# Reshaping a minibinder against an RNase H domain protein

The starting design is a helical minibinder of 65 residues, set against an RNase H type-1 domain-containing protein from Chloroflexota. Nothing here is measured in a lab: structures and outcomes alike are computed predictions.

Target sequence: MSVNKVIIHADGAARGNPGPAAIGATIKDEQGKLLAGISRHIGSTTNNQAEYRAVIAALEKAIGLGARHVEFRSDSELVVKQLNGRYRVKNAGLRLLYQQVVKLIGSLQGFTIAYVPRSRNTEADALANKALDRL

Starting design: DLDREFRRHFKEEGVPLHEYPVNWEEVLRVYREALAAGRSEEEAFAAVRAFARRLKARLDRAPEV

This is the structural model for those sequences.
Amino acid sequence: MSVNKVIIHADGAARGNPGPAAIGATIKDEQGKLLAGISRHIGSTTNNQAEYRAVIAALEKAIGLGARHVEFRSDSELVVKQLNGRYRVKNAGLRLLYQQVVKLIGSLQGFTIAYVPRSRNTEADALANKALDRL
Amino acid sequence: DLDREFRRHFKEEGVPLHEYPVNWEEVLRVYREALAAGRSEEEAFAAVRAFARRLKARLDRAPEV
Repeated sequence: MSVNKVIIHADGAARGNPGPAAIGATIKDEQGKLLAGISRHIGSTTNNQAEYRAVIAALEKAIGLGARHVEFRSDSELVVKQLNGRYRVKNAGLRLLYQQVVKLIGSLQGFTIAYVPRSRNTEADALANKALDRL
Repeated sequence: DLDREFRRHFKEEGVPLHEYPVNWEEVLRVYREALAAGRSEEEAFAAVRAFARRLKARLDRAPEV
């Protein structure tokens, strides 16, 4: 059974800016079935770098599962606005991560990203903190 | 084909395809909705060009953050 469209919630967290960081994500089908979860330490990063690393990891996983359409949810206003063309990326380090995301999106047939408040991103947040707590 | 035509129109309107992730499914929907409304293929492509112009204007006005 191949998956075509997935709904992704992702979160990047750092303890310090920069500091020890981790990412969390859920990848679900259109019926809400969990297809994959991500909970991974990513070293020391800034908060915004962790958020972008979460997007990259979740997109790579979704593409590997065969997804061609992605509905992405993030509680990072910066990431959402940058990927929707509302902000241009100022920071050179973030620009490299942004460019990686654009390349990944280019392999999809459809991509949307929307903001969700942290209170509606709790699974992804918990997965990121699970990885941080293991430090 | 339609994908080649859409990309051509977007490039002509100045959308930086290498730097912005255009949702081609949405572009196709704009085209198909125009046809479903009884418009010609030429009018459907005009709707796509108008969408590209609006996107380009939004990208041009975006602040660096």

In the binder's second helix, P21 rests on the target's hydrophobic V102 and I105, while E19, Y20 and E25 form hydrogen bonds with target Y98, N84 and H69, respectively. R58 and L59, in the third helix, meet the target from N84 to R86. The binder's tail, A62 to V65, follows a target loop, lying against Y87 and making backbone hydrogen bonds with R88 and K90.

## Trial 1: E64→R

For the E64→R variant, the predicted verdict is a roughly equivalent binder. E64 only grazes target R88 and K90. Arginine lies against both, but brings its positive charge near target R88 and R95, so repulsion may cancel the closer fit. The starting design stays.

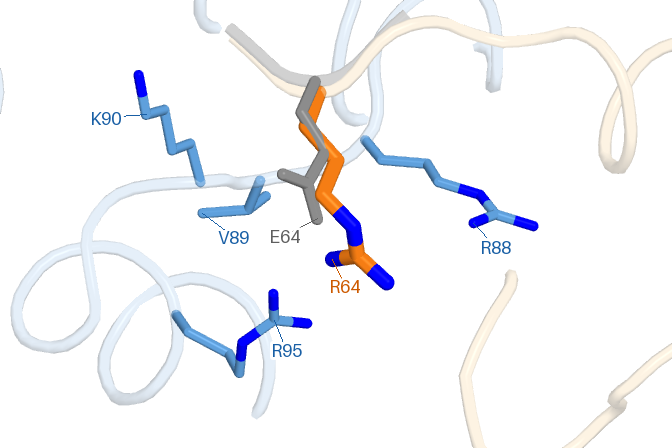
E64→R, with the old side chain in gray, the new one in orange, and target R88, V89, K90 and R95 in blue. Dashes in these pictures mark polar contacts in a single prediction; the description keeps to bonds found in a majority of the models.

## Trial 2: E19→F

Against the target, E19→F is predicted to make a better binder. The backbone hydrogen bond to target Y98 gives way to contact with target G85, where the lack of a side chain may leave room for a ring.

The pose also shifts. Binder Y20 leaves target N84 and G85, binder H18 reaches target V102, and binder D3 and R7 gain hydrogen bonds to target Q109 and the L108 backbone, respectively. The benefit may come from this whole rearrangement. F19 is carried forward.

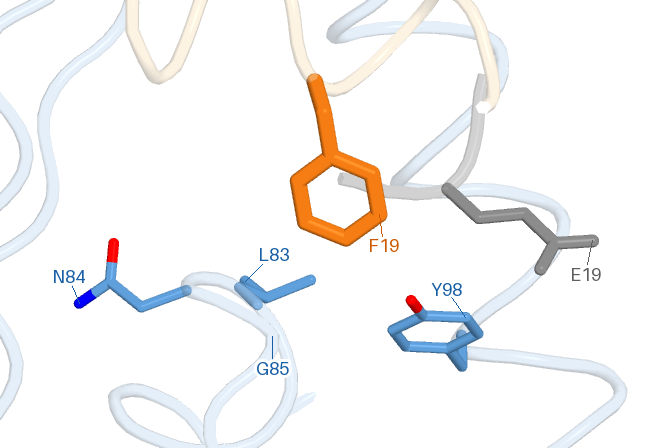
E19→F beside target L83, N84, G85 and Y98, with the old binder laid onto the new pose.

## Trial 3: D60→F

After D60→F, the binder is expected to bind far more loosely. D60, in the third helix, only brushes target R88, and the variant cannot be placed reliably on the target. So light a contact does not explain so large a loss. D60 stays.

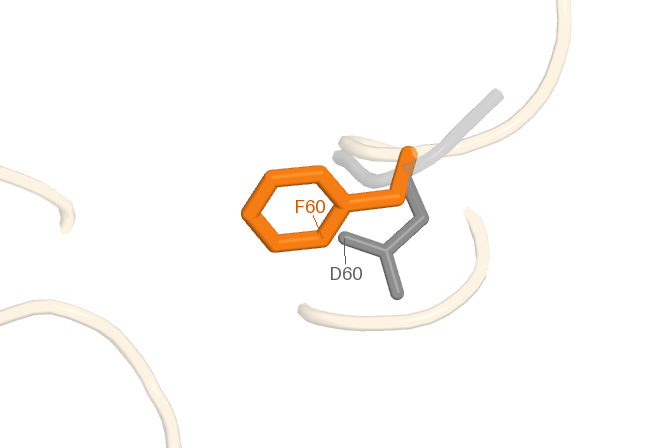
D60→F, with the variant laid onto the earlier design's pose.

## Trial 4: H18→M

The complex bearing H18→M is predicted to be tighter than with the best design so far. Histidine touches target V102, whereas methionine also reaches L83, Y98 and I105. Its flexible, nonpolar chain probably suits this hydrophobic patch better than a polar ring does. Binder F19 and P21 gain contact with target N84 and G106, respectively, while binder R58 stops resting on target R86. M18 is kept.

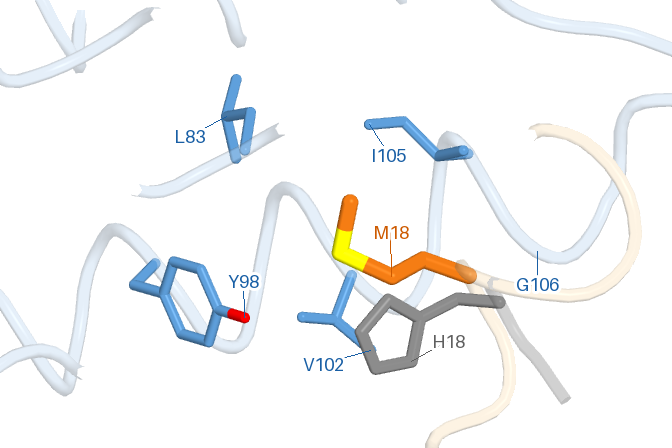
H18→M among target L83, Y98, V102 and I105.

## Trial 5: R7→Y, F19→E, A62→R, E64→D

For the variant with R7→Y, F19→E, A62→R and E64→D, the computed verdict is a greatly impaired binder. No dependable pose emerges. Beforehand, binder R7 hydrogen-bonds to the target backbone at G106 and L108, F19 touches target N84 and G85, and A62 and E64 lie along the target loop. Removing R7 and undoing F19 are plausible costs, but neither is isolated here. None is kept.

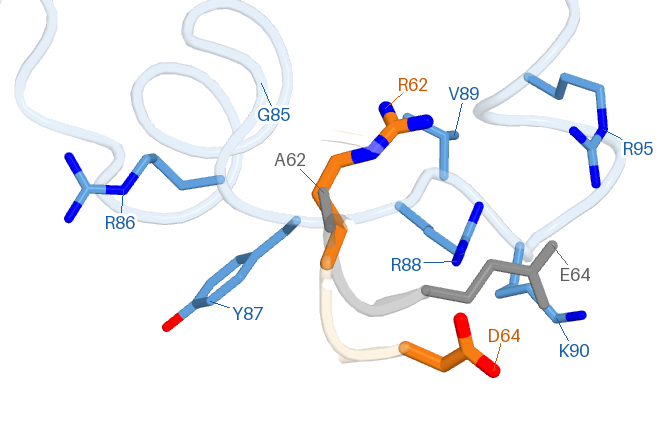
A62→R and E64→D along target G85 to K90 and R95.

## Trial 6: M18→H, P21→A, W24→R, A62→L

Together, M18→H, P21→A, W24→R and A62→L make for a far worse predicted binder, with no trustworthy placement. The set removes methionine from the hydrophobic patch and replaces the ring lying on target H69, Q109 and G110 with a charged chain. Either could hurt, though the mutations at 21 and 62 also alter interface residues. The set is dropped.

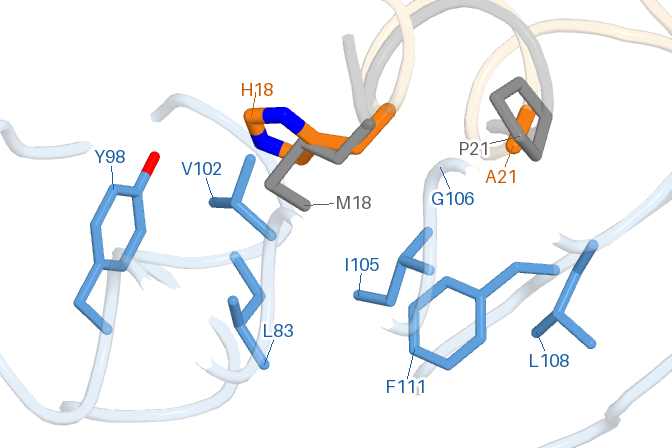
M18→H and P21→A near target L83, V102, I105 and F111.

## Trial 7: P21→A, W24→Y

After P21→A and W24→Y, the binder is expected to bind tighter. Alanine gives up proline's contacts with target I105, G106 and L108, but still touches G110 and pairs its backbone with F111. Tyrosine covers target H69, Q109 and G110, as tryptophan does. Binder D3 gains a salt bridge with target R68, and binder F19 leaves target N84.

The smaller side chains may let the binder settle more favorably, though their separate effects are unknown. Both are carried forward.

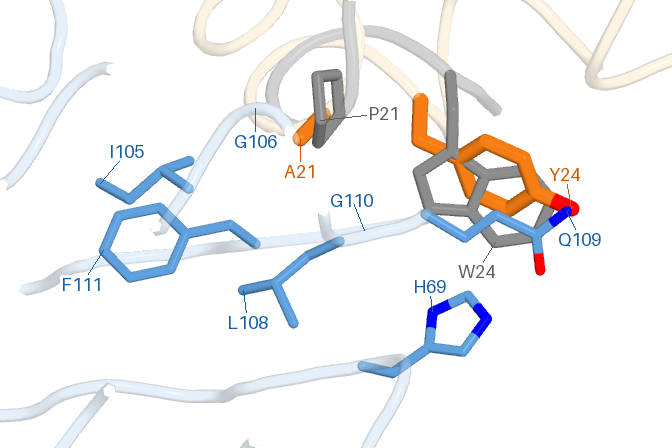
P21→A and W24→Y beside target H69, I105, Q109, G110 and F111.

## Trial 8: F6→L, E13→Q, Y20→L, A62→R

With F6→L, E13→Q, Y20→L and A62→R, the modelled complex is tighter than with the best design so far. Binder positions 6 and 13 make no lasting target contact before or after, and position 20 loses only a faint touch on target Q109.

R62 keeps alanine's backbone hydrogen bond to target R88 and extends its contact from Y87 to the whole G85 to R88 stretch, although binder E64 loses a salt bridge with R88. On this positive loop, arginine's length seems likelier to help than its charge, but the other mutations may contribute. All four are kept.

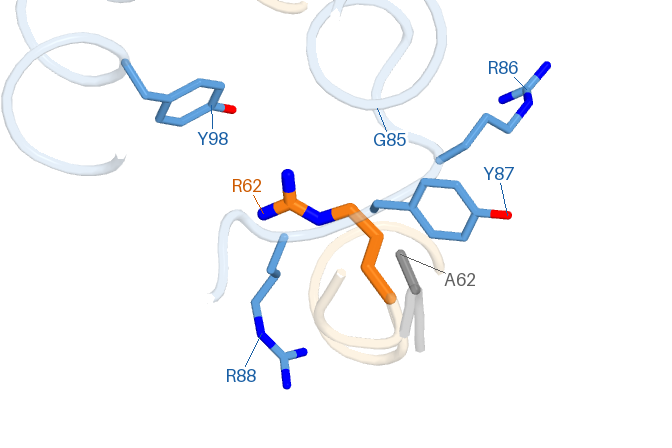
A62→R beside target G85 to R88 and Y98.

## Trial 9: M18→Y, V22→M, R62→L, P63→Y

The predicted verdict on M18→Y, V22→M, R62→L and P63→Y is a severely impaired binder. Y18 still touches target V102 and I105 and hydrogen-bonds to the L83 backbone, while M22 settles against target N84, I105 and F111.

In the tail, however, L62 retains only its backbone hydrogen bond, Y63 merely skims the loop without pairing with target R88, and E64 leaves target R88 and K90. Binder F19 also leaves target G85. These losses probably outweigh the added helix contacts. Nothing is kept.

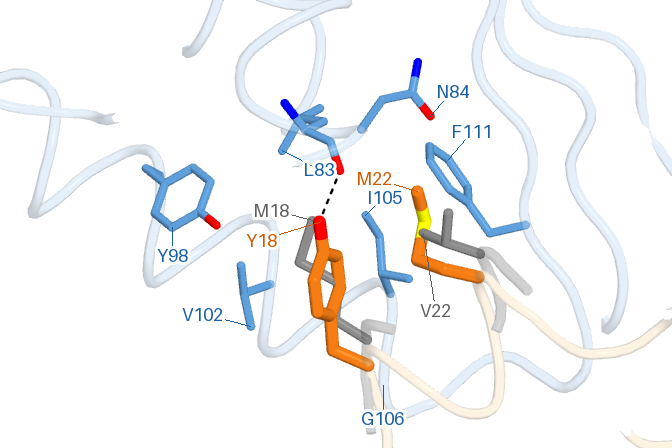
M18→Y and V22→M among target L83, N84, V102, I105 and F111.

## Trial 10: M18→H, A21→P, Y24→W, R62→A

Restoring starting residues through M18→H, A21→P, Y24→W and R62→A makes for a worse predicted binder. H18 loses target L83, W24 loses target H69 and the hydrogen bond to Q109, and A62 covers less of the loop. Binder D3 also loses its salt bridge. Proline touches more of the target than alanine, but apparently does not compensate. The best design so far stands.

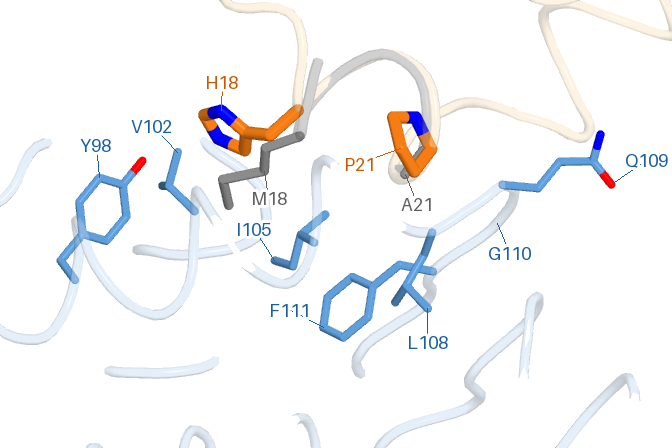
A21→P and M18→H near target V102, I105 and L108 to F111.

## Trial 11: P63→S

After P63→S, binding is predicted to be much looser. Proline lies against target Y87 and pairs its backbone with R88. Serine hardly reaches R88, and neighboring binder R62 loses its own backbone hydrogen bond there. A small polar side chain probably lacks the nonpolar surface that holds the tail against the tyrosine ring. P63 stays.

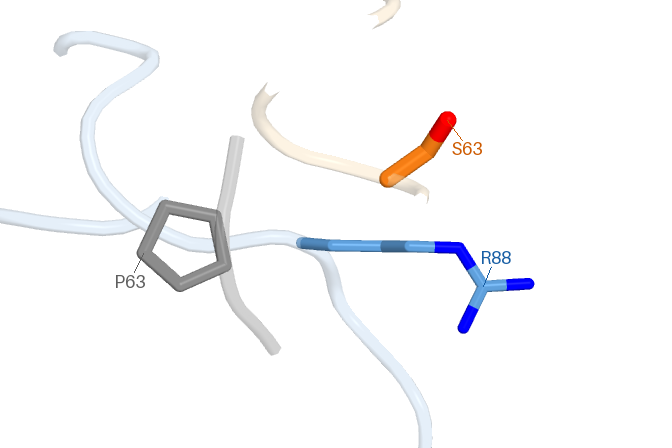
P63→S beside target R88, with the old binder laid onto the new pose.

## Trial 12: M18→H, A21→P, Y24→R, R62→Y

The complex bearing M18→H, A21→P, Y24→R and R62→Y is computed to be far looser than with the best design so far. Its pose is too uncertain to give new contacts. As in trial 6, histidine replaces methionine on the hydrophobic patch and arginine replaces the ring against target H69. That pairing may be unfavorable, but neither trial isolates it. The set is discarded.

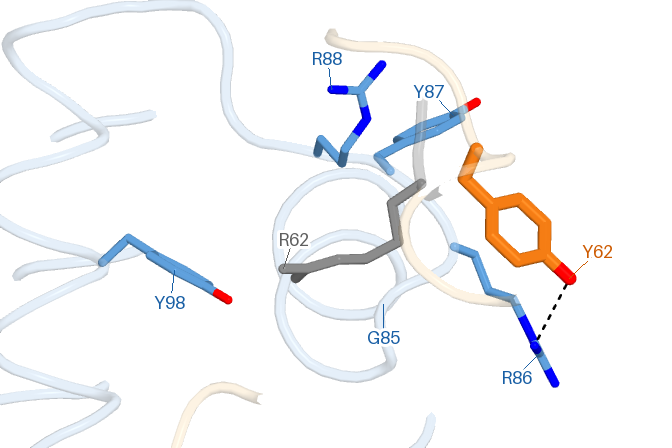
R62→Y near target G85 to R88 and Y98.

## Trial 13: P63→I

For P63→I, the predicted verdict is an essentially equivalent binder. Isoleucine preserves both the contact with target Y87 and the backbone pairing with R88. Alongside the serine result, this suggests that a compact nonpolar side chain matters more here than proline's rigidity. With no clear gain, P63 remains.

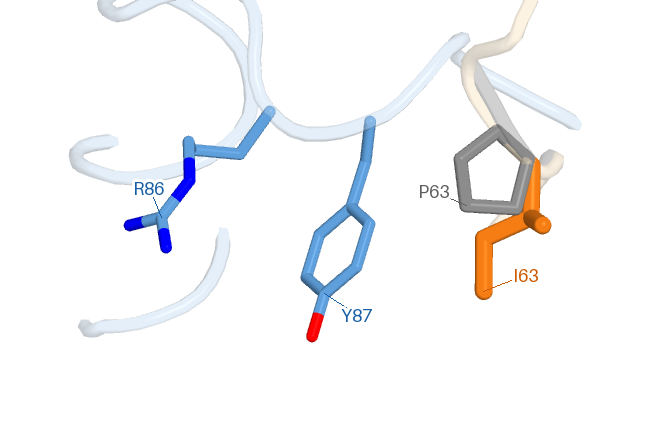
P63→I beside target R86 and Y87.

## Trial 14: R7→L, E64→Q

Against the target, R7→L with E64→Q is predicted to make a much worse binder. Leucine's side chain cannot donate arginine's hydrogen bonds to the backbone of target G106 and L108, and it finds no stable contact. Q64 keeps target R88 but loses K90. Binder D3 trades its salt bridge for a hydrogen bond to target Q109, and binder Y24 leaves target G110. A loosened first helix is a plausible cause, though Q64 may share the blame. Neither is kept.

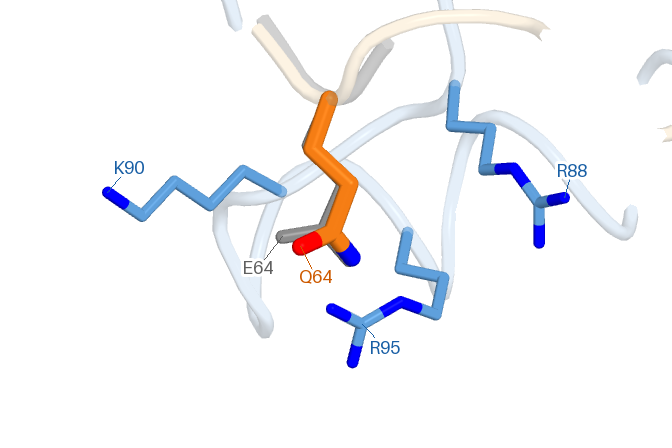
E64→Q near target R88, K90 and R95.

## Trial 15: F19→V, V65→P

After F19→V and V65→P, the binder is expected to bind far more weakly, and no reliable pose is found. Valine removes the ring lying on target G85. Proline replaces a residue that touches target L78 and Y87 and pairs with R88, and its lack of a backbone NH could disrupt that pairing. The effects cannot be separated, and both mutations are dropped.

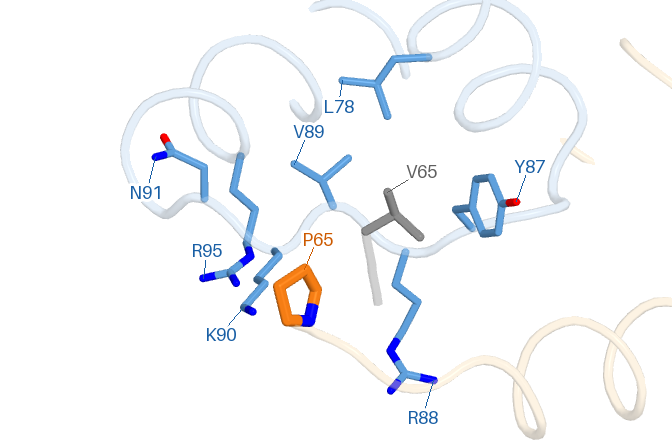
V65→P near target L78, Y87, R88 and K90, with the variant laid onto the earlier design's pose.

## Trial 16: D3→Y, R62→K

With D3→Y and R62→K, the predicted complex is much looser than with the best design so far. Y3 touches target Q109 and hydrogen-bonds to the L108 backbone, but forfeits the salt bridge with R68. K62 keeps the positive charge and backbone hydrogen bond, yet lies against only target R86. Binder Y24 also leaves target H69 and G110. The lost charge pair, reduced loop coverage or both may be responsible. Neither mutation is kept.

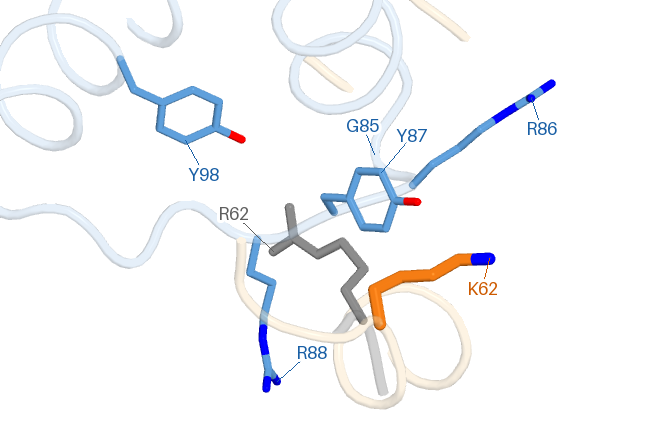
R62→K beside target G85 to R88 and Y98.

## The final design and what the target wants

The overall best is the design from trial 8, carrying F6→L, E13→Q, H18→M, E19→F, Y20→L, P21→A, W24→Y and A62→R. It is predicted to bind far better than the start, with a confidently modelled interface.

Final design: DLDRELRRHFKEQGVPLMFLAVNYEEVLRVYREALAAGRSEEEAFAAVRAFARRLKARLDRRPEV

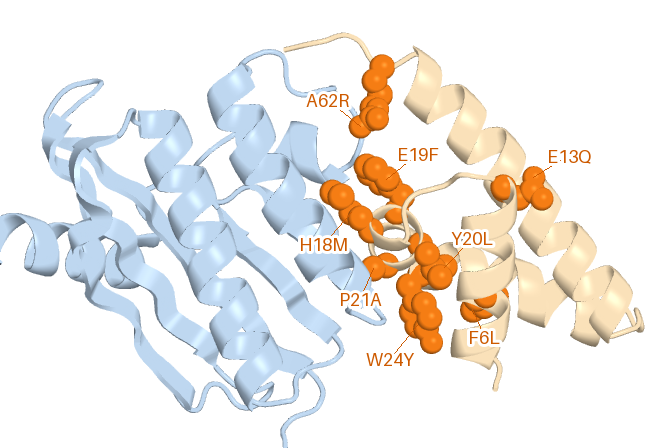
The final complex, with the target in pale blue, the binder in pale orange and side chains that differ from the start as orange spheres.

In the binder's second helix, the predictions favor flexible, nonpolar M18 against target L83, V102 and I105, and aromatic F19 over target G85. Each is supported by a single mutation. Small A21, pairing its backbone with target F111, and aromatic Y24, against target H69, Q109 and G110, are favored as a pair.

In the first helix, they favor acidic D3 opposite target R68 and a hydrogen bond donor, R7, at the backbone of target G106 and L108. In the tail, they favor long R62 across the target loop, proline or isoleucine at 63 against target Y87, and V65 against target L78, with backbone pairing to R88 intact. The evidence for positions 3, 7, 62 and 65 comes only from combined mutations.

The predictions weigh most directly against serine at 63 and phenylalanine at 60. Less certainly, they discourage arginine at 24, proline at 65, and added helix contacts that come with a loss of the tail's hold on the loop.